# Designing a helical minibinder against a ClpS domain

The surface covered by the binder was formed by two target helices and their adjoining loops, with hydrophobic side chains lying among charged ones. The target was the adaptor protein ClpS core domain-containing protein from a Flavobacteriales bacterium, and the binder was a 73-residue minibinder. All structures and effects on binding described here came from prediction, and none was measured in a laboratory.

Target sequence: MEYTPEFSSHKNKTNIKTKSLILLNDNFNDFDYVIDCLVLVCNLTPLQSEQLAYITHYKGKSIIKSGSFLDMINLKKDLTIYGLKLEIQ

Starting binder: DKDWKKAEMKDLRERGKRLRKKLYKVFLEELKAAKKKGDEDEMKKLKKKFKRHMKRIDKHLEKALKEIEDAED

Structure prediction before any mutation:
């Protein structure tokens, strides 16, 4: 398999296959609910969770966790049960 | 065909049970702290929040199970 890092100006320094769990904006869940879900499921601090909910609202999405594909899929499944919209990249 | 559905539905049900248990545990801890302060308004907010979270878990779990059951193959 061939990678061509020259295509990307990203500041990625790793060959390790790391996935990002991305929270997507929705119009159904208020900030308090989203913050509570991120704290409960992702073990983020309330401050981190508030910042991510804010970013998601104003930018449309945010990266809330990074790690192995298996870890990210497990978090996605949990957060989907809470009604949040997510993708893994 | 149906084996993958059975496995996925089992995983979702177990995941729902775990999430409800975790939510209840957190709720009890928060309720205890509010009771210690005598903060009746906070206790009411916590009970309402807990009921809302439980309802949303049940709703989304049921939706996810139905989507798996209705999936092709």
């Amino acid at each position: 398999m061939e990678y061509t890092p020259e295509f990307s100006s990203h500041k990625n320094k790793t060959n390790i296959k790391t996935k990002s769990l991305i929270l997507l904006n929705d119009n159904f869940n208020d900030f308090d609910y989203v913050i509570d879900c991120l704290v409960l499921v992702c073990n983020l601090t309330p401050l981190q969770s508030e910042q991510l909910a804010y970013i998601t609202h104003y930018k449309g999405k945010s990266i809330i966790k990074s790690g192995s594909f298996l870890d990210m899929i497990n978090l996605k499944k949990d957060l989907t049960i809470y009604g949040l919209k997510l993708e893994i990249q | 065909d149906k084996d993958w559905k059975k496995a996925e539905m089992k995983d979702l049900r177990e995941r729902g049970k775990r999430l409800r248990k975790k939510l209840y545990k957190v709720f009890l801890e928060e309720l205890k702290a509010a009771k210690k302060k005598g903060d009746e308004d906070e206790m009411k907010k916590l009970k309402k929040k807990f009921k809302r979270h439980m309802k949303r878990i049940d709703k989304h779990l049921e939706k996810a199970l139905k989507e798996i059951e209705d999936a092709e193959d």

On the target, Y33, L40, I81 and Y82 offered hydrophobic surface, D30, D36 and D78 carried negative charge, and K77 carried positive charge. Each design mutated the parent sequence, meaning the best binder so far, and was compared with it.

## 1. R15F/L23P/R52K

Predicted affinity was much lower with R15F/L23P/R52K, and no reliable pose emerged. In the parent sequence, R15 on binder helix 1 had hydrogen-bonded to target N74 and formed a salt bridge with D78, neither of which a phenylalanine side chain can do. Proline may also have distorted that helix where L23 had touched target L40.

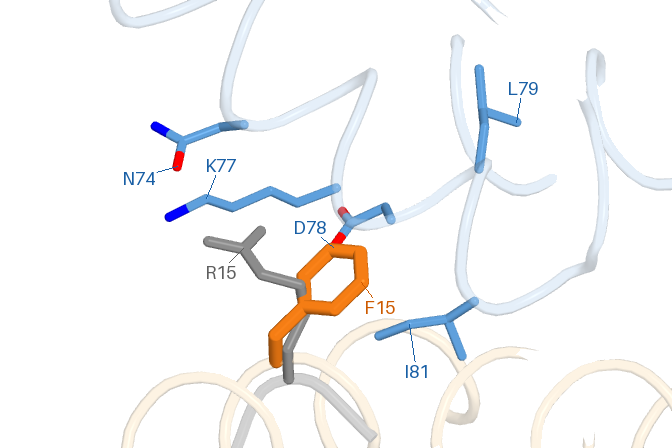
R15F laid onto the parent's pose near target N74, K77, D78 and I81, with the old side chain gray, the new one orange and target residues blue. In every panel, a dashed line is a polar contact in that particular model; the discussion ignores those that don't recur across predictions.

## 2. E8I/L12F/R15Y

E8I/L12F/R15Y was predicted to be severely damaging, and the binder could not be placed with confidence. Helix 1 gave up the charges that had paired with target K77 and D78, while bulky rings replaced two side chains that had rested on I81. Lost charge pairing or crowding could have been responsible.

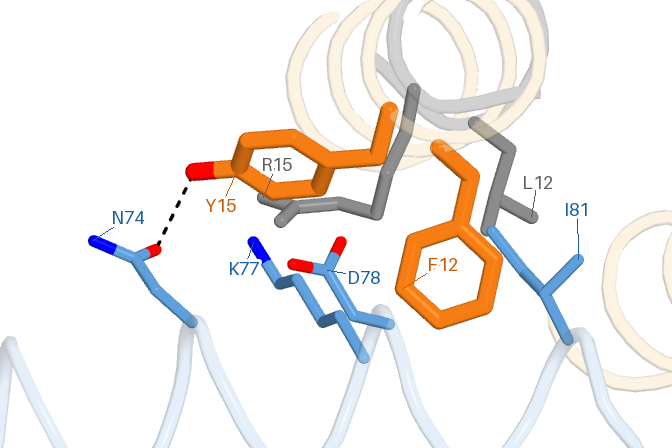
R15Y and L12F near target N74, K77, D78 and I81.

## 3. R15S/H60N

With R15S/H60N, predicted affinity was far lower. The short serine lost arginine's bonds to target N74 and D78. On binder helix 2, N60 hydrogen-bonded to the backbone of target I81 but gave up histidine's packing against Y82 and G83. Neither mutation could be blamed alone.

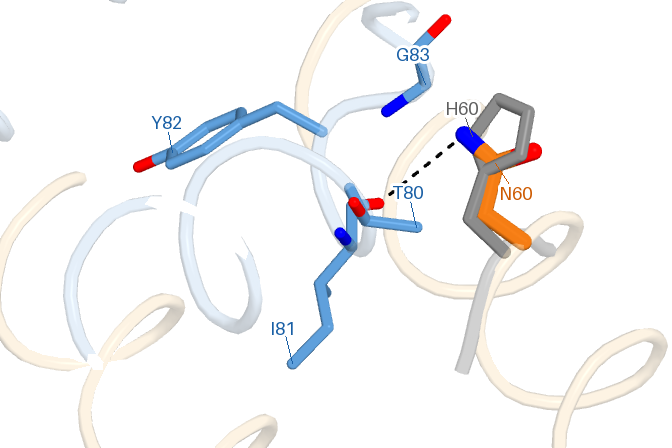
H60N beside target I81, Y82 and G83.

## 4. D11N/R56Y

D11N/R56Y lowered predicted affinity. Neutral N11 lost the salt bridge to target K77, and Y56 still lay against target Y33 but lacked arginine's hydrogen bond to N29. Both losses may have contributed.

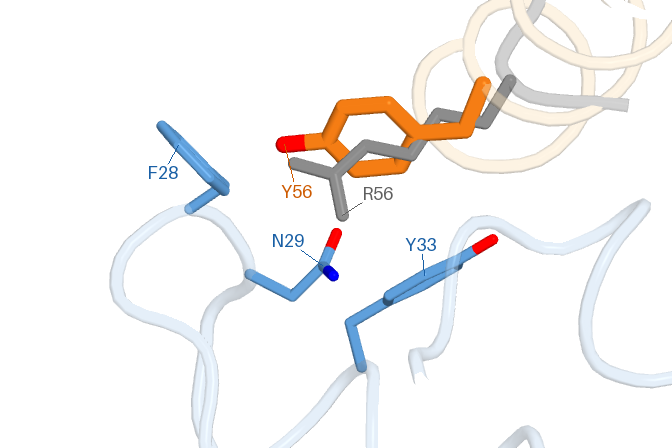
R56Y near target F28, N29 and Y33.

## 5. E8V/M9K/I57K

Predicted affinity fell steeply for E8V/M9K/I57K, leaving no trustworthy pose. Binder I57 had packed against target I81 and Y82, where burying a lysine's charge would probably be costly. E8V also removed a partner for target K77, whereas binder M9 had made no lasting contact.

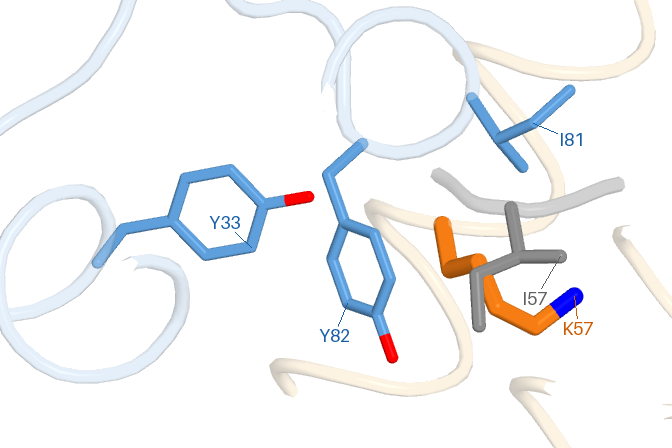
I57K near target Y33, I81 and Y82.

## 6. L23A/H53L/I57L

L23A/H53L/I57L was predicted to be advantageous and became the parent sequence. Binder L53 kept histidine's packing against target Y33 and Y82, though not D36, and a nonpolar side chain plausibly suited those rings better. L57 retained only Y82, A23 merely grazed target L40 and Y82, and binder K49 lost its salt bridge to D36. The gain thus came without added contacts and could not be assigned to one mutation.

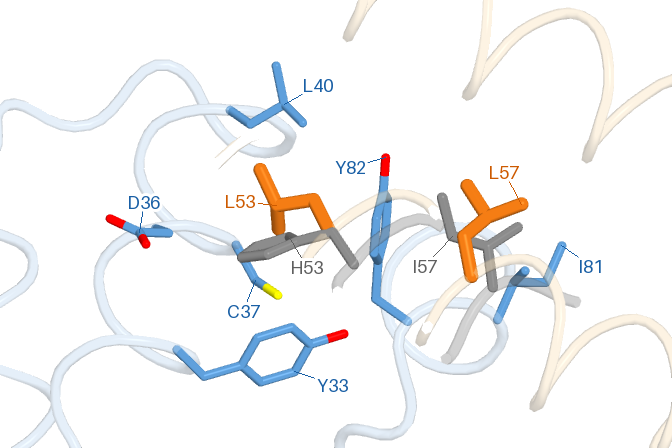
H53L and I57L among target Y33, D36, L40, I81 and Y82.

## 7. L19K/K22T/K49H

L19K/K22T/K49H gave much lower predicted affinity and no dependable pose. Binder L19 had nestled against target D78, I81 and Y82, a largely hydrophobic setting that likely disfavored lysine despite the nearby acid. The other mutations shortened side chains that had reached target L40 and D36.

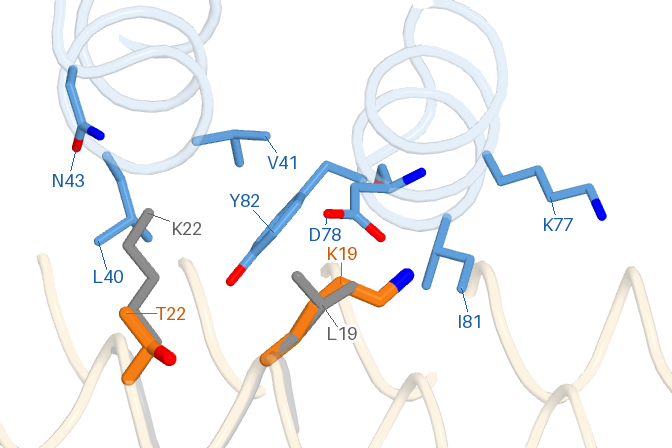
L19K and K22T laid onto the parent's pose near target L40, D78, I81 and Y82.

## 8. R18G/K49E

R18G/K49E was predicted to be highly damaging. Glycine removed a salt bridge to target D78 and may have loosened helix 1, while E49 put a negative charge beside target D36, probably causing repulsion. Binder R15 also lost its hydrogen bond to the backbone of target N74.

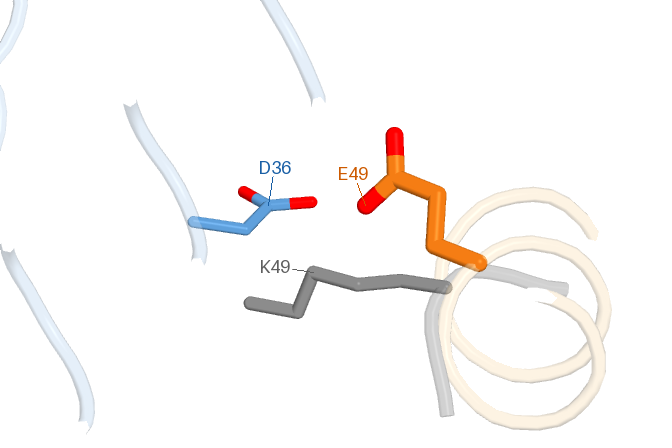
K49E beside target D36.

## 9. R15K/R56Q/L57I

Predicted affinity was lower for R15K/R56Q/L57I. K15 kept the salt bridge to target D78 but none of arginine's other contacts, Q56 lost the hydrogen bond to N29, and I57 stayed on Y82. Binder R18 and L19 lost contact with D78 as helix 1 gained contacts around target L40, suggesting a shifted fit.

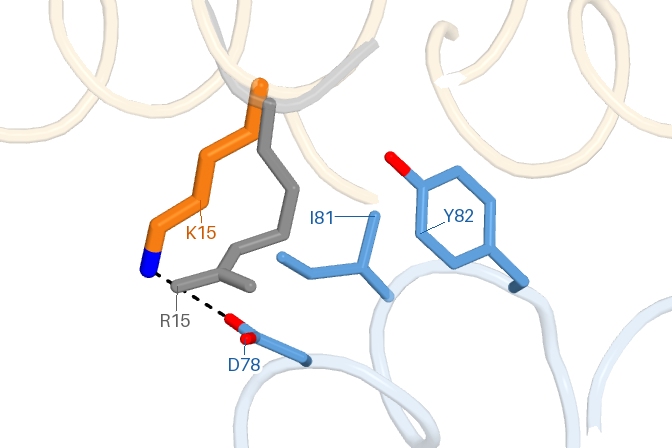
R15K near target D78, I81 and Y82, with the old binder laid onto the new pose.

## 10. K22H/E40K/L57A

K22H/E40K/L57A reduced predicted affinity. Like lysine, H22 packed against target L40 and hydrogen-bonded to its backbone. Binder position 40 had no steady contact before or after, and A57 still touched target Y82. The contacts did not explain the decline, although alanine offered less surface to bury.

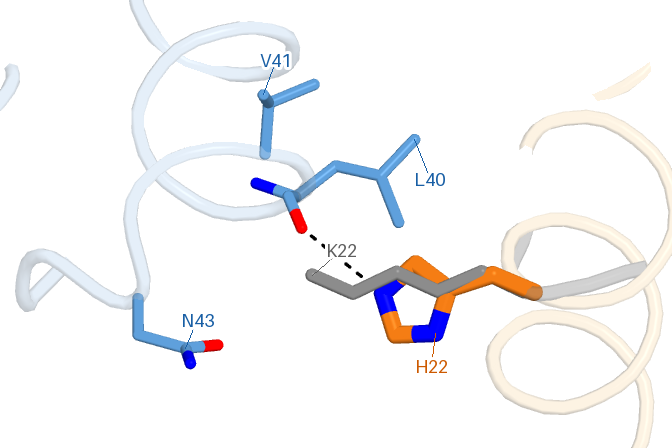
K22H near target L40, V41 and N43.

## 11. L19N/R52A/H60S

L19N/R52A/H60S was predicted to be damaging. N19 formed hydrogen bonds to target D78 and Y82, and S60 to the backbone from T80 to G83, but A52 lost arginine's salt bridges to D30 and D36 and its packing on Y33. The new bonds apparently did not repay that loss or the cost of burying a polar group at position 19.

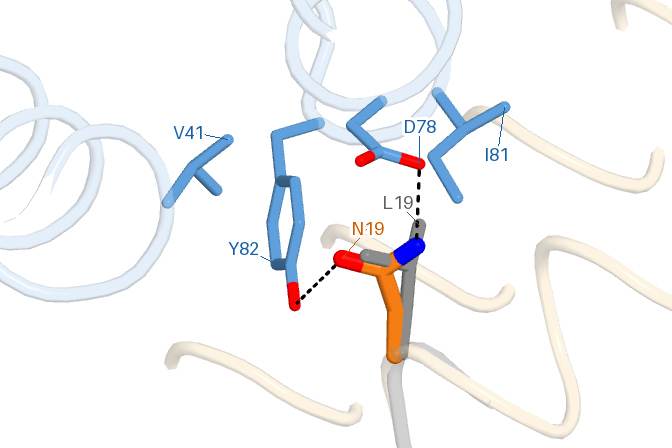
L19N among target V41, D78, I81 and Y82.

## 12. K22S/L57I

Predicted affinity dropped sharply with K22S/L57I. S22 scarcely reached target L40 and lost the hydrogen bond to its backbone, and binder R15 lost its bond to the backbone of target N74. Since I57 added contact with target I81, the shortened side chain at 22 seemed the likelier cause.

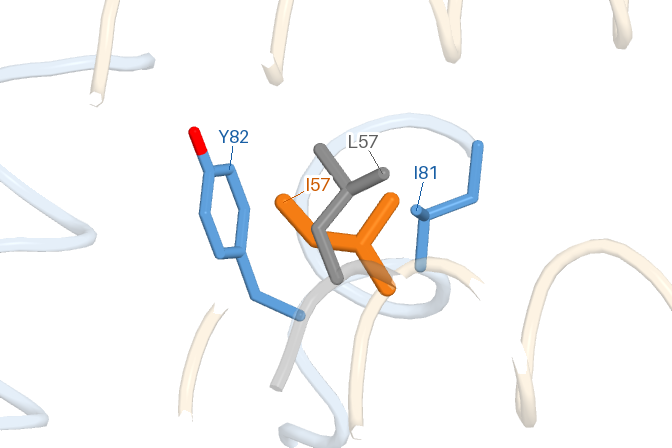
L57I against target I81 and Y82.

## 13. K49R/R56L

For K49R/R56L, predicted affinity was far lower. R49 gained a salt bridge with target D36, while L56 stayed against Y33 but could not hydrogen-bond to N29. This modest exchange did not account for so large a fall.

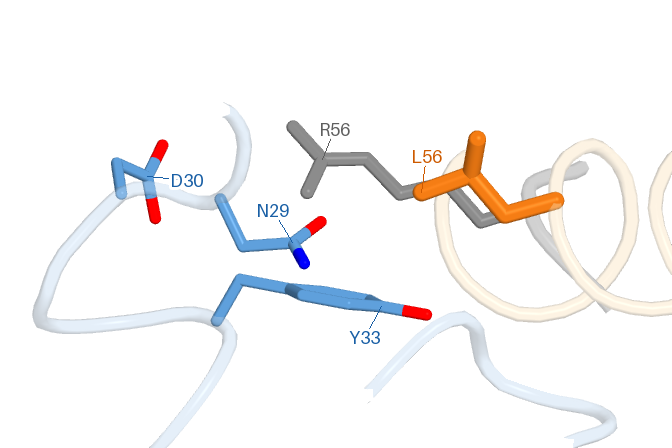
R56L near target N29, D30 and Y33.

## 14. L19I/K22Y

L19I/K22Y had lower predicted affinity. The beta-branched I19 no longer touched target I81, and Y22 packed against L40 without bonding to its backbone. Binder D11 and K49 regained salt bridges, but V26 and R52 lost packing, so hydrophobic side chains of a different shape apparently fitted less well.

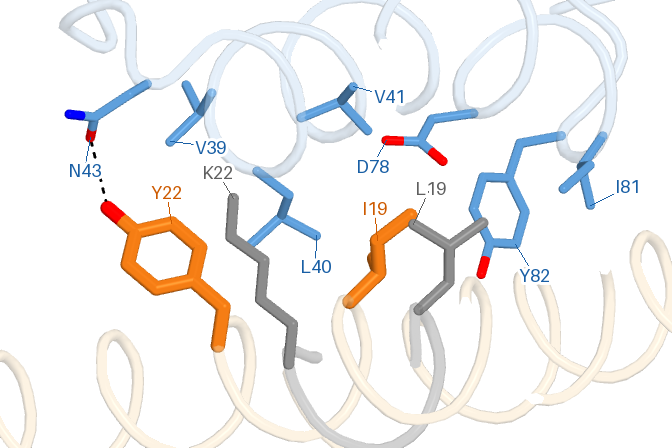
L19I and K22Y near target L40, D78, I81 and Y82.

## 15. K22H/H60N

Predicted affinity was higher with K22H/H60N, which became the parent sequence. H22 preserved both the packing and the backbone bond to target L40, and binder A23 now packed there too. N60 traded histidine's packing on target Y82 and G83 for packing on I81 and hydrogen bonds to the backbone of I81 and Y82, a plausible use for its amide at the helix end. Both mutations had appeared in unsuccessful designs, so accompanying changes evidently mattered.

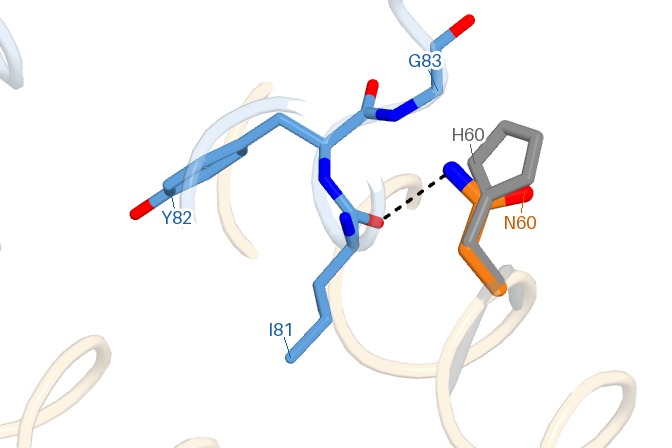
H60N beside target I81, Y82 and G83.

## 16. L12E/L19E/R56K

L12E/L19E/R56K was predicted to be very damaging, with no credible pose. Both binder leucines had covered target I81, and L19 had also touched D78 and Y82. Glutamates would probably bury charge there and repel D78. R56K also altered the binder's link to target N29.

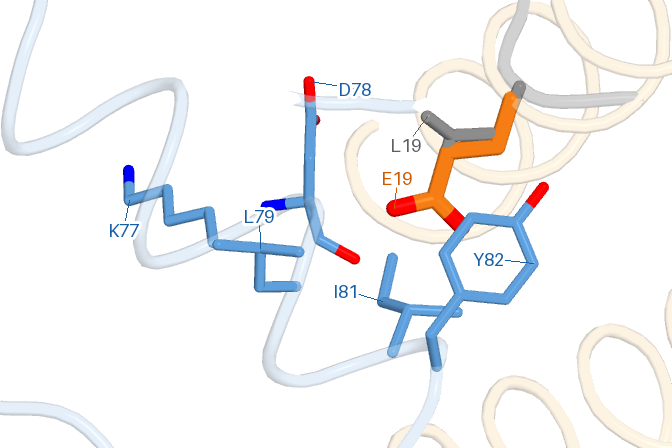
L19E laid onto the parent's pose near target K77, D78, I81 and Y82.

## 17. R15S/R56G/K66Q

R15S/R56G/K66Q was predicted to be tolerated, leaving affinity about level, and the parent sequence was kept. S15 lost the bonds to target N74 and D78, G56 traded the N29 bond for a backbone hydrogen bond to Y33, and position 66 stayed out of contact. Binder H22 and R52 also lost polar contacts, but L53 gained packing on target D36 and C37, and R52 on D32. Glycine may have let helix 2 settle closer and compensate.

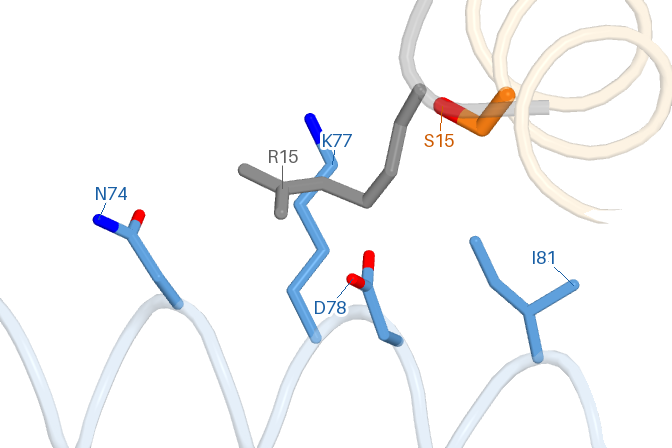
R15S near target N74, K77, D78 and I81.

## What this target wants from a binder

Design 15 was best overall, carrying K22H/L23A/H53L/I57L/H60N. Its interface was confidently modelled, and its predicted affinity was far higher than that of the starting binder.

Final binder: DKDWKKAEMKDLRERGKRLRKHAYKVFLEELKAAKKKGDEDEMKKLKKKFKRLMKRLDKNLEKALKEIEDAED

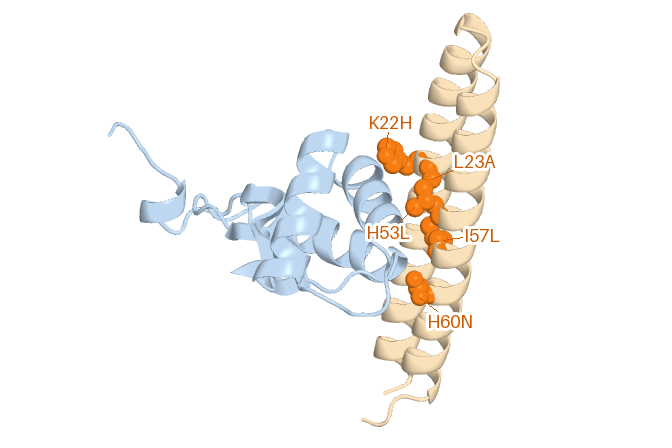
The final complex, with the target pale blue, the binder pale orange and side chains differing from the start as orange spheres.

The predictions favored a nonpolar center, with binder leucines at 12, 19, 53 and 57 covering target I81, Y82 and Y33, and A23 and V26 against L40. Around it, they favored positive binder residues facing target acids: R15 and R18 at D78, K49 near D36, and R52 at D30 and D36. They also favored side chains able to reach the target backbone, histidine or lysine at 22 and asparagine at 60.

Replacing binder R15 or R56, which bonded to target N74 and N29, usually accompanied lower predicted affinity, yet design 17 showed that neither was indispensable. The predictions argued against charge at binder positions 12, 19 and 57, an acid at 49, a short side chain at 22 and proline in helix 1. Because mutations always came in combination, each preference remained an inference.